# Mutations at the interface of a minibinder and a bacterial transcriptional regulator

A lone histidine sits in a loop within the binding site of the target, a bacterial transcriptional regulator. The helices around it present a mix of nonpolar and charged side chains, which an 87-residue minibinder meets with its first two helices. All structures and binding effects described here are computational predictions, with no experimental measurement behind them.

Target sequence: MKLKYVRESEVLKALAHPVRLQMVEIITSLREDECSVSTIQKKLGMPQSTVSQHLQILRNKGIIEGNKRKAAICYRVKDRYAKEILRMLTGS

Starting binder sequence: MSWEETFETLARAVEALAKRYGMDAEDAEVFLEALAEGFAESMELMREEEQQSSQSPSPDEEEQEEWNENDFRRAVRAALAIVRRIS

Co-folded model of the target and the binder:
């Protein structure tokens, strides 16, 4: 197989989970003053350990990044293909 | 959000990408195969956790086992049919 679409395929595989897809959608929708783990947890309605596990998976695959902003870590979508996929889902 | 709903959502995103970039059905099929592989892996890991961890079968998530591999394959075929309209 040629290496065409290898990264896009890796991103799709990582988003192929109900929790991880919703998590990435939430992260994309958050304003800079709302981007904390606790906000993500509240919106998902799941235990912190579950949220942290899936955040780590997305971070390890390079889909999201955490940056310190003021007193909290702000998560945002880093991968350009992940951003395109999410744009198609939201229509914006 | 159910596993089927998640798959359909991502399959629609693949369809939209294929239309936007003028991808043929063969290229779009690569994306759908990757998607199906990701879901199969995620569902397999979830089953392993249920078999290895303490048995607490009463959560609402257990009531949603109507989604199985045959339903998954049907959803994939439907998604592939959508992509073929692009070619």

Every mutation is in the binder. Each design is made from, and compared with, the best one so far, called the baseline.

## Threonine in place of Ser42

With threonine in place of Ser42, predicted binding appears greatly diminished. The serine, in helix 2, hydrogen-bonds to the target's Arg20 and Ala16 backbone, whereas the variant has no reliable bound model. Threonine keeps the hydroxyl, so its branching methyl may crowd this spot. The starting design remains the baseline.

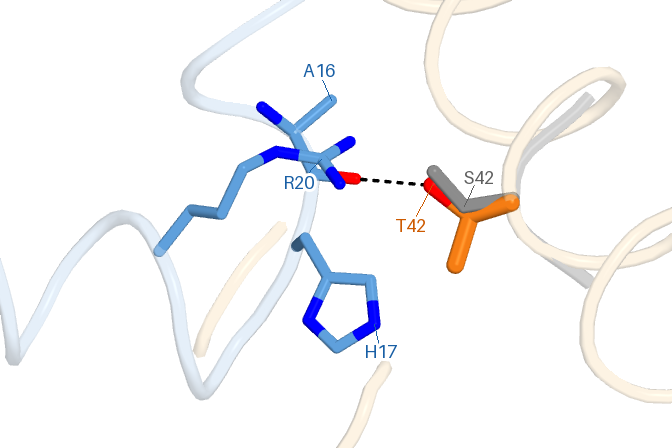
Binder Ser42 (gray) and its threonine replacement (orange) are shown with target Ala16, His17 and Arg20 (blue). The close-ups each come from a single predicted structure, whose polar contacts are dashed; the text follows the consensus of the predictions, so the two can differ.

## Tyrosines in place of Trp3 and Leu10

Tyrosines in place of Trp3 and Leu10 are computed to be strongly destabilizing for binding. In baseline helix 1, Trp3 rests against target His17 and Pro18, and Leu10 against target Leu15 and Leu21. A bulky phenol may fit poorly between those leucines, but the variant's placement is uncertain and either mutation could be responsible.

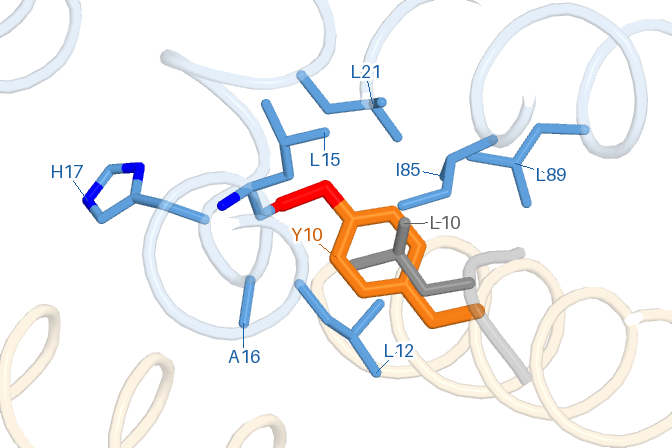
Tyrosine in place of Leu10 is shown with target Leu12, Leu15, Leu21, Ile85 and Leu89.

## Isoleucine, glutamine and leucine in place of Leu17, Tyr21 and Ala34

Predicted affinity for the Ile17, Gln21 and Leu34 variant goes down. Position 17 shifts from target Met88 to Ile85, position 21 loses its hydrogen bond to target Glu84, and position 34 keeps target Ser9 but loses Lys13. A new salt bridge from binder Arg20 to target Glu84 apparently fails to compensate.

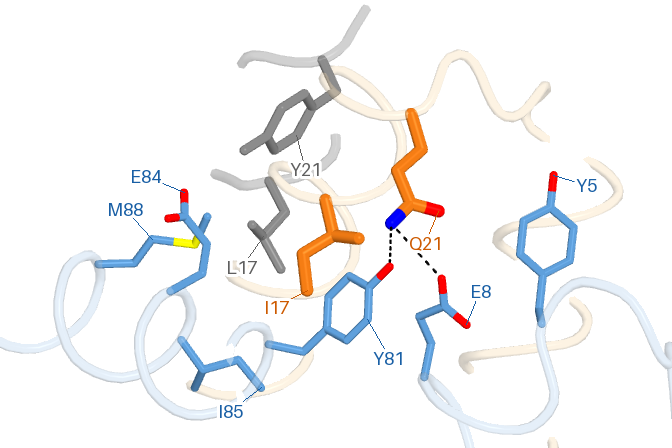
Isoleucine and glutamine in place of Leu17 and Tyr21 appear with target Tyr81, Glu84, Ile85 and Met88.

## Aspartate in place of Met46

The design with aspartate in place of Met46 is a keeper, predicted to bind better. The helix 2 methionine has no lasting target contact, while aspartate touches and hydrogen-bonds to target His17, which binder Ser42 now also meets. A carboxylate is a good acceptor for an imidazole NH, which plausibly explains the gain. This becomes the baseline.

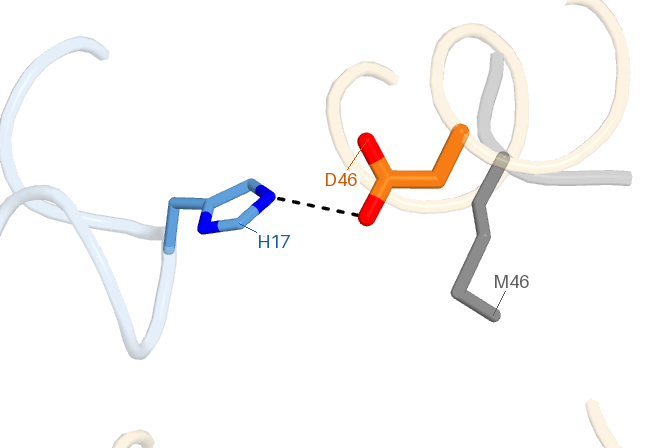
Aspartate in place of Met46 is shown with target His17.

## Proline and isoleucine in place of Ser2 and Leu17

Modelled affinity with Pro2 and Ile17 stands above that of the baseline. Proline settles against target Pro18, which serine only grazes. Isoleucine keeps leucine's contacts with target Glu84 and Met88 and adds Tyr81 and Ile85, while binder Met1 loses target Gln22. Fuller packing at either end of helix 1 could account for the gain, and both mutations carry forward.

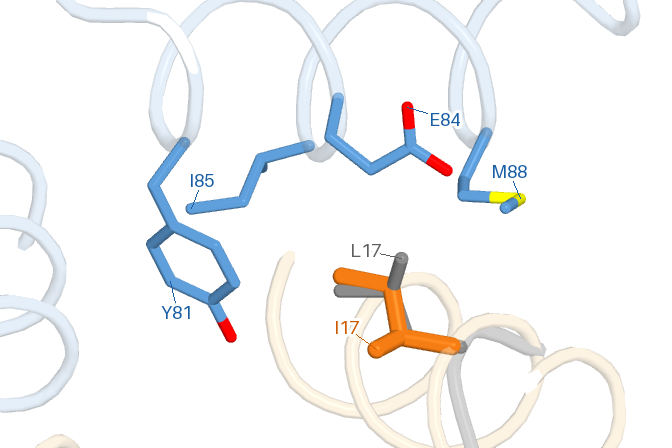
Isoleucine in place of Leu17 appears with target Tyr81, Glu84, Ile85 and Met88.

## Methionine, tryptophan and methionine in place of Thr6, Glu37 and Phe39

In the presence of Met6, Trp37 and Met39, predicted binding appears sharply diminished. In the baseline, Thr6 touches target Pro18 and Leu21, Glu37 forms a salt bridge with target Lys13, and Phe39 covers target Ala16. Tryptophan cannot supply that charge pair, though without a dependable complex the cause stays unresolved.

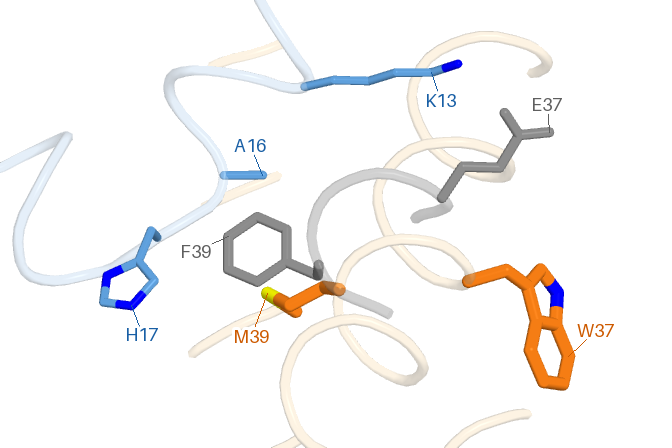
Tryptophan and methionine in place of Glu37 and Phe39 are overlaid on the baseline pose with target Lys13, Ala16 and His17.

## Valine and arginine in place of Trp3 and Leu35

For the Val3 and Arg35 variant, the computed verdict is severe destabilization of binding. Its position on the target is unclear. Valine offers much less surface than tryptophan to target His17 and Pro18, and arginine puts a charge where Leu35 meets target Leu12. Either could spoil the packing.

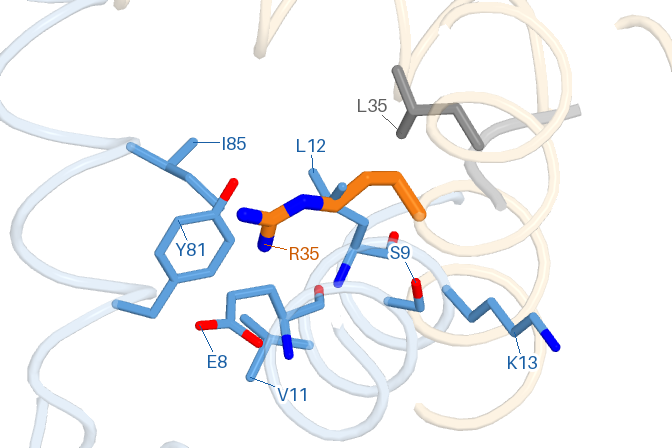
Arginine in place of Leu35 is overlaid on the baseline pose with target Glu8, Leu12, Tyr81 and Ile85.

## Valine and glutamine in place of Leu35 and Glu49

Predicted affinity for the Val35 and Gln49 variant goes down steeply, and no trustworthy bound arrangement emerges. Glu49 only brushes target Gln53, so the likelier cause is valine falling short of target Leu12 or suiting helix 2 poorly. The pair does not isolate this effect.

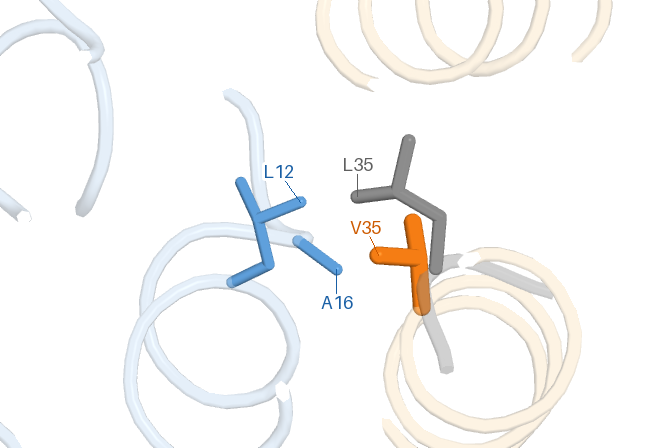
Valine in place of Leu35 is shown with target Leu12 and Ala16.

## Histidine and threonine in place of Phe31 and Pro57

The His31 and Thr57 design is expected to bind better and is kept as the baseline. Histidine, in helix 2, retains phenylalanine's contacts with target Tyr5, Leu12 and Tyr81, but here not Glu8. Loop position 57 has no steady target partner before or after. These contacts do not explain the improvement.

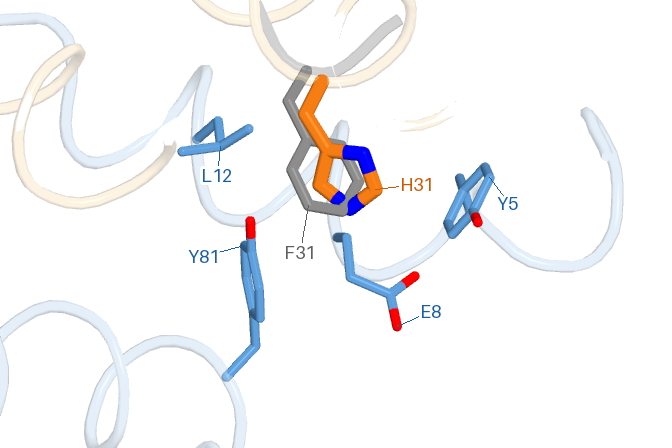
Histidine in place of Phe31 appears with target Tyr5, Glu8, Leu12 and Tyr81.

## Lysine, glycine and methionine in place of Leu10, Ala16 and Phe39

Computed affinity with Lys10, Gly16 and Met39 stands far below the baseline's, and the binding mode is uncertain. Lysine may bring charge against target Leu15 and Leu21. Glycine removes the methyl touching target Met88, and methionine replaces the ring over target Ala16. Any of these could contribute.

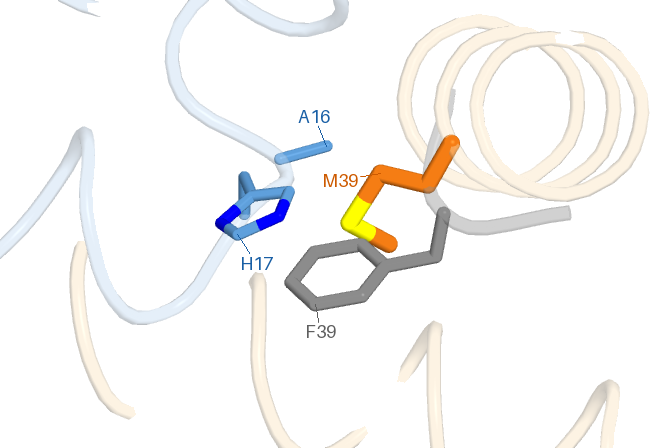
Methionine in place of Phe39 is overlaid on the baseline pose with target Ala16 and His17.

## Leucine and asparagine in place of Thr9 and Ser42

In the presence of Leu9 and Asn42, predicted binding appears essentially unaffected. Position 9, in helix 1, keeps target Leu89 and adds Leu21, while binder Ala13 gains target Ile85. Asparagine preserves serine's hydrogen bonds and adds one to the target's Lys13 backbone, but loses target His17. The added contacts bring no net benefit, and the baseline stands.

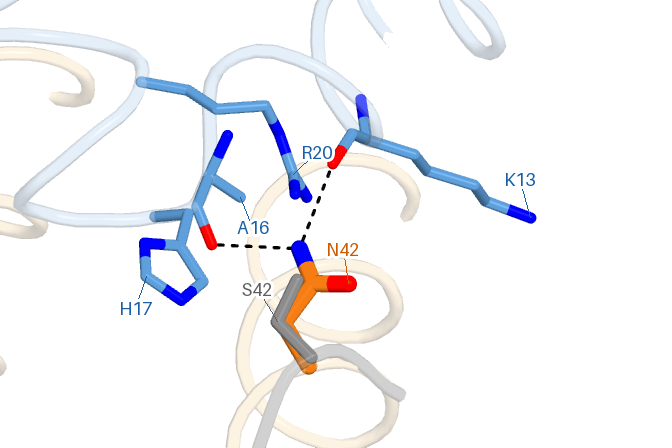
Asparagine in place of Ser42 is shown with target Lys13, Ala16, His17 and Arg20.

## Leucine and methionine in place of Thr9 and Ala13

The Leu9 and Met13 pair is modelled as destabilizing for binding. Position 9 still touches target Leu89, while methionine extends alanine's contact with Leu89 to target Ile85 and Met88. Since Leu9 is tolerated alongside Asn42, crowding at position 13 is a reasonable but unproven explanation.

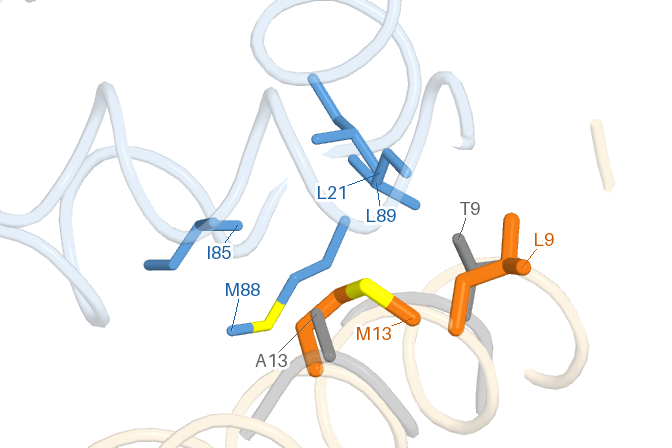
Leucine and methionine in place of Thr9 and Ala13 appear with target Leu21, Ile85, Met88 and Leu89.

## Serine, lysine and asparagine in place of Met1, Tyr21 and Ser42

Predicted affinity for the Ser1, Lys21 and Asn42 variant goes up. Serine gives up methionine's contacts with target Pro18 and Gln22, lysine replaces a hydrogen bond to target Glu84 with a salt bridge, and asparagine again reaches the target's Lys13 backbone. Binder Ala13 moves from target Leu89 to Met88, and binder His31 loses target Tyr81. The charge pair may help, though its share is not isolated. All three mutations enter the baseline.

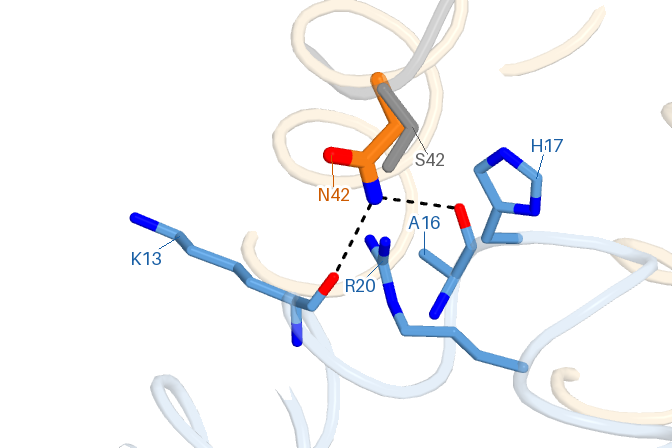
Asparagine in place of Ser42 appears with target Lys13, Ala16, His17 and Arg20.

## Leucine in place of Asp71

Leucine in place of Asp71 brings no predicted gain or loss and is not adopted. Neither side chain at this helix 3 position engages the target consistently, which fits the neutral result.

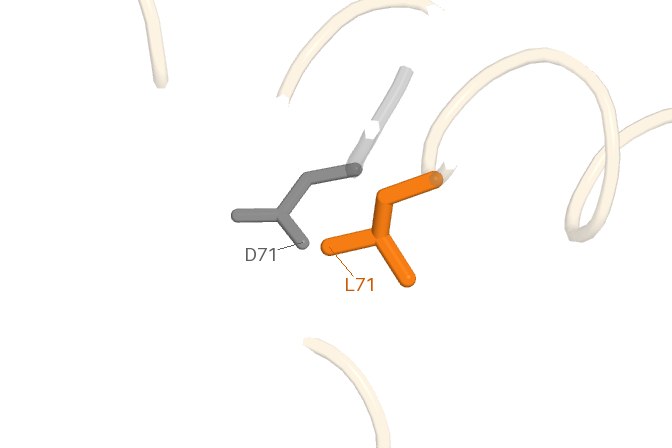
Leucine in place of Asp71 is shown, with no target residue near enough to draw.

## Glutamine in place of Ala16

Expected affinity with glutamine in place of binder Ala16 stands about level with the baseline's. Both touch target Met88, suggesting that this helix 1 position has room for a longer polar side chain but gains nothing from it. Alanine stays.

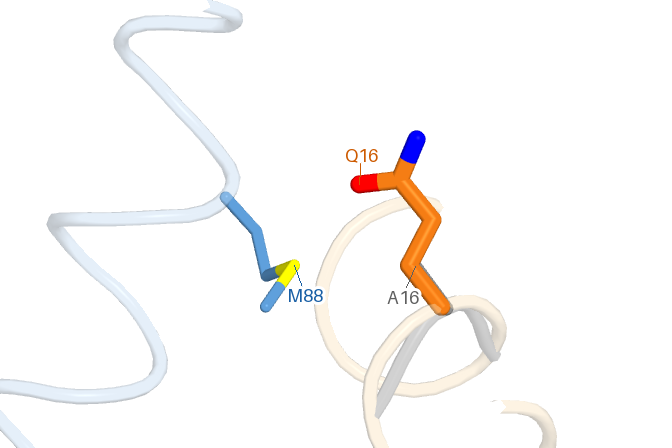
Glutamine in place of binder Ala16 appears with target Met88.

## Leucines in place of Thr6 and Val30

With leucines in place of Thr6 and Val30, modelled binding appears diminished. Leu6 adds target His17 to Pro18 and Leu21, while Leu30 keeps target Tyr5 but loses Lys2. Binder Pro2 and Leu10 also lose target Pro18 and Leu15, respectively, suggesting that extra bulk displaces helix 1.

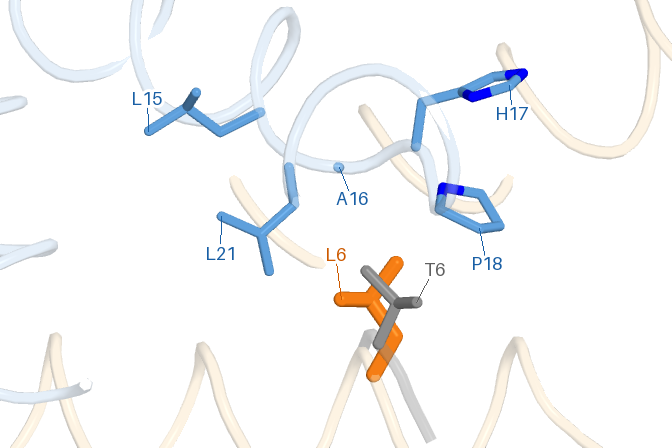
Leucine in place of Thr6 is shown with target Leu15, His17, Pro18 and Leu21.

## Leucine in place of His31

For leucine in place of His31, the computed verdict on binding is neutral. Leucine meets the same target residues, Tyr5, Glu8 and Leu12, and binder Met23 gains target Tyr5. A ring therefore seems dispensable here, but the baseline retains histidine.

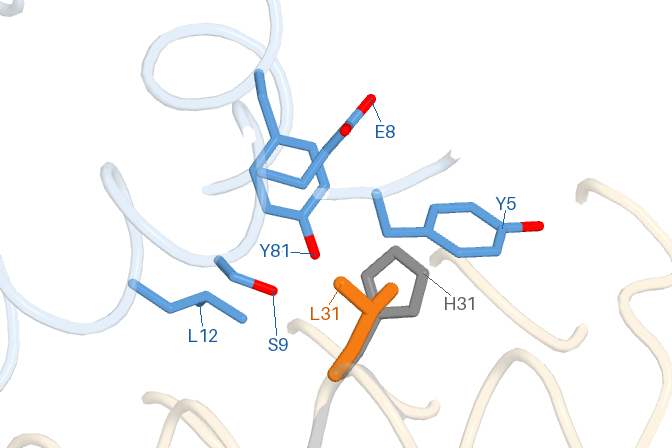
Leucine in place of His31 appears with target Tyr5, Glu8, Ser9, Leu12 and Tyr81.

## Glutamate, leucine and arginine in place of Leu10, Ala13 and Glu49

Predicted affinity for the Glu10, Leu13 and Arg49 variant falls sharply, and the complex cannot be modelled reliably. Burying a carboxylate against target Leu15 and Leu21 would be costly, and leucine may crowd target Met88. The charge reversal near target Gln53 cannot be judged separately.

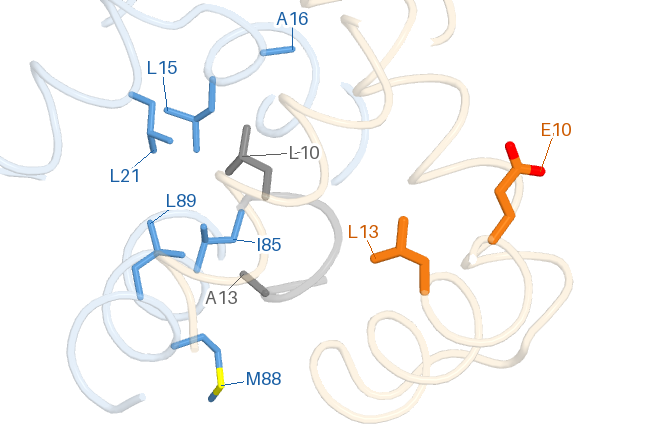
Glutamate and leucine in place of Leu10 and Ala13 are overlaid on the baseline pose with target Leu15, Leu21, Met88 and Leu89.

## The resulting design and the target's preferences

The best design carries Ser1, Pro2, Ile17, Lys21, His31, Asn42, Asp46 and Thr57. It is predicted to bind far better than the starting design, with a confidently modelled interface.

Final binder sequence: SPWEETFETLARAVEAIAKRKGMDAEDAEVHLEALAEGFAENMELDREEEQQSSQSTSPDEEEQEEWNENDFRRAVRAALAIVRRIS

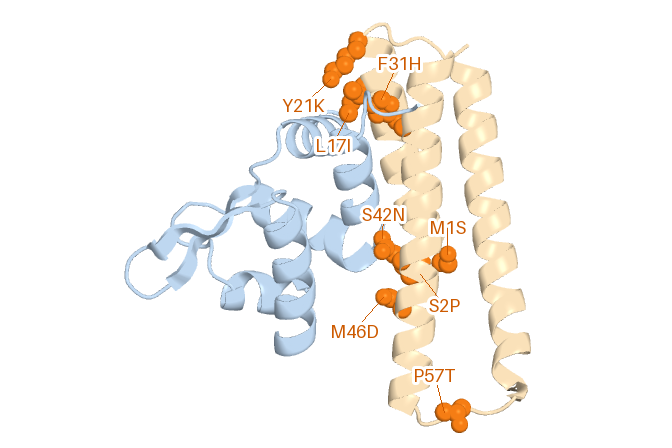
The final complex shows the target in pale blue, the binder in pale orange and the mutated side chains as orange spheres.

The predictions favor a closely fitted nonpolar core. On helix 1, Pro2 and Trp3 cover target Pro18, Leu10 meets target Leu15 and Leu21, and Ile17 lies against target Tyr81, Ile85 and Met88. On helix 2, Leu35 and Phe39 cover target Leu12 and Ala16, while position 31 accepts histidine or leucine against target Tyr5.

Around that core they favor matched polar partners: Asp46 for target His17, Lys21 for target Glu84, Glu37 for target Lys13, and serine or asparagine at position 42 for the target's backbone and Arg20. Only Asp46 has its predicted benefit established by a single mutation.

The predictions clearly disfavor threonine at position 42. On the weaker evidence of combined mutations, they also argue against charge at binder positions 10 and 35, smaller residues in place of Trp3 or Leu35, methionine in place of Phe39, and added bulk at positions 6, 10 and 13.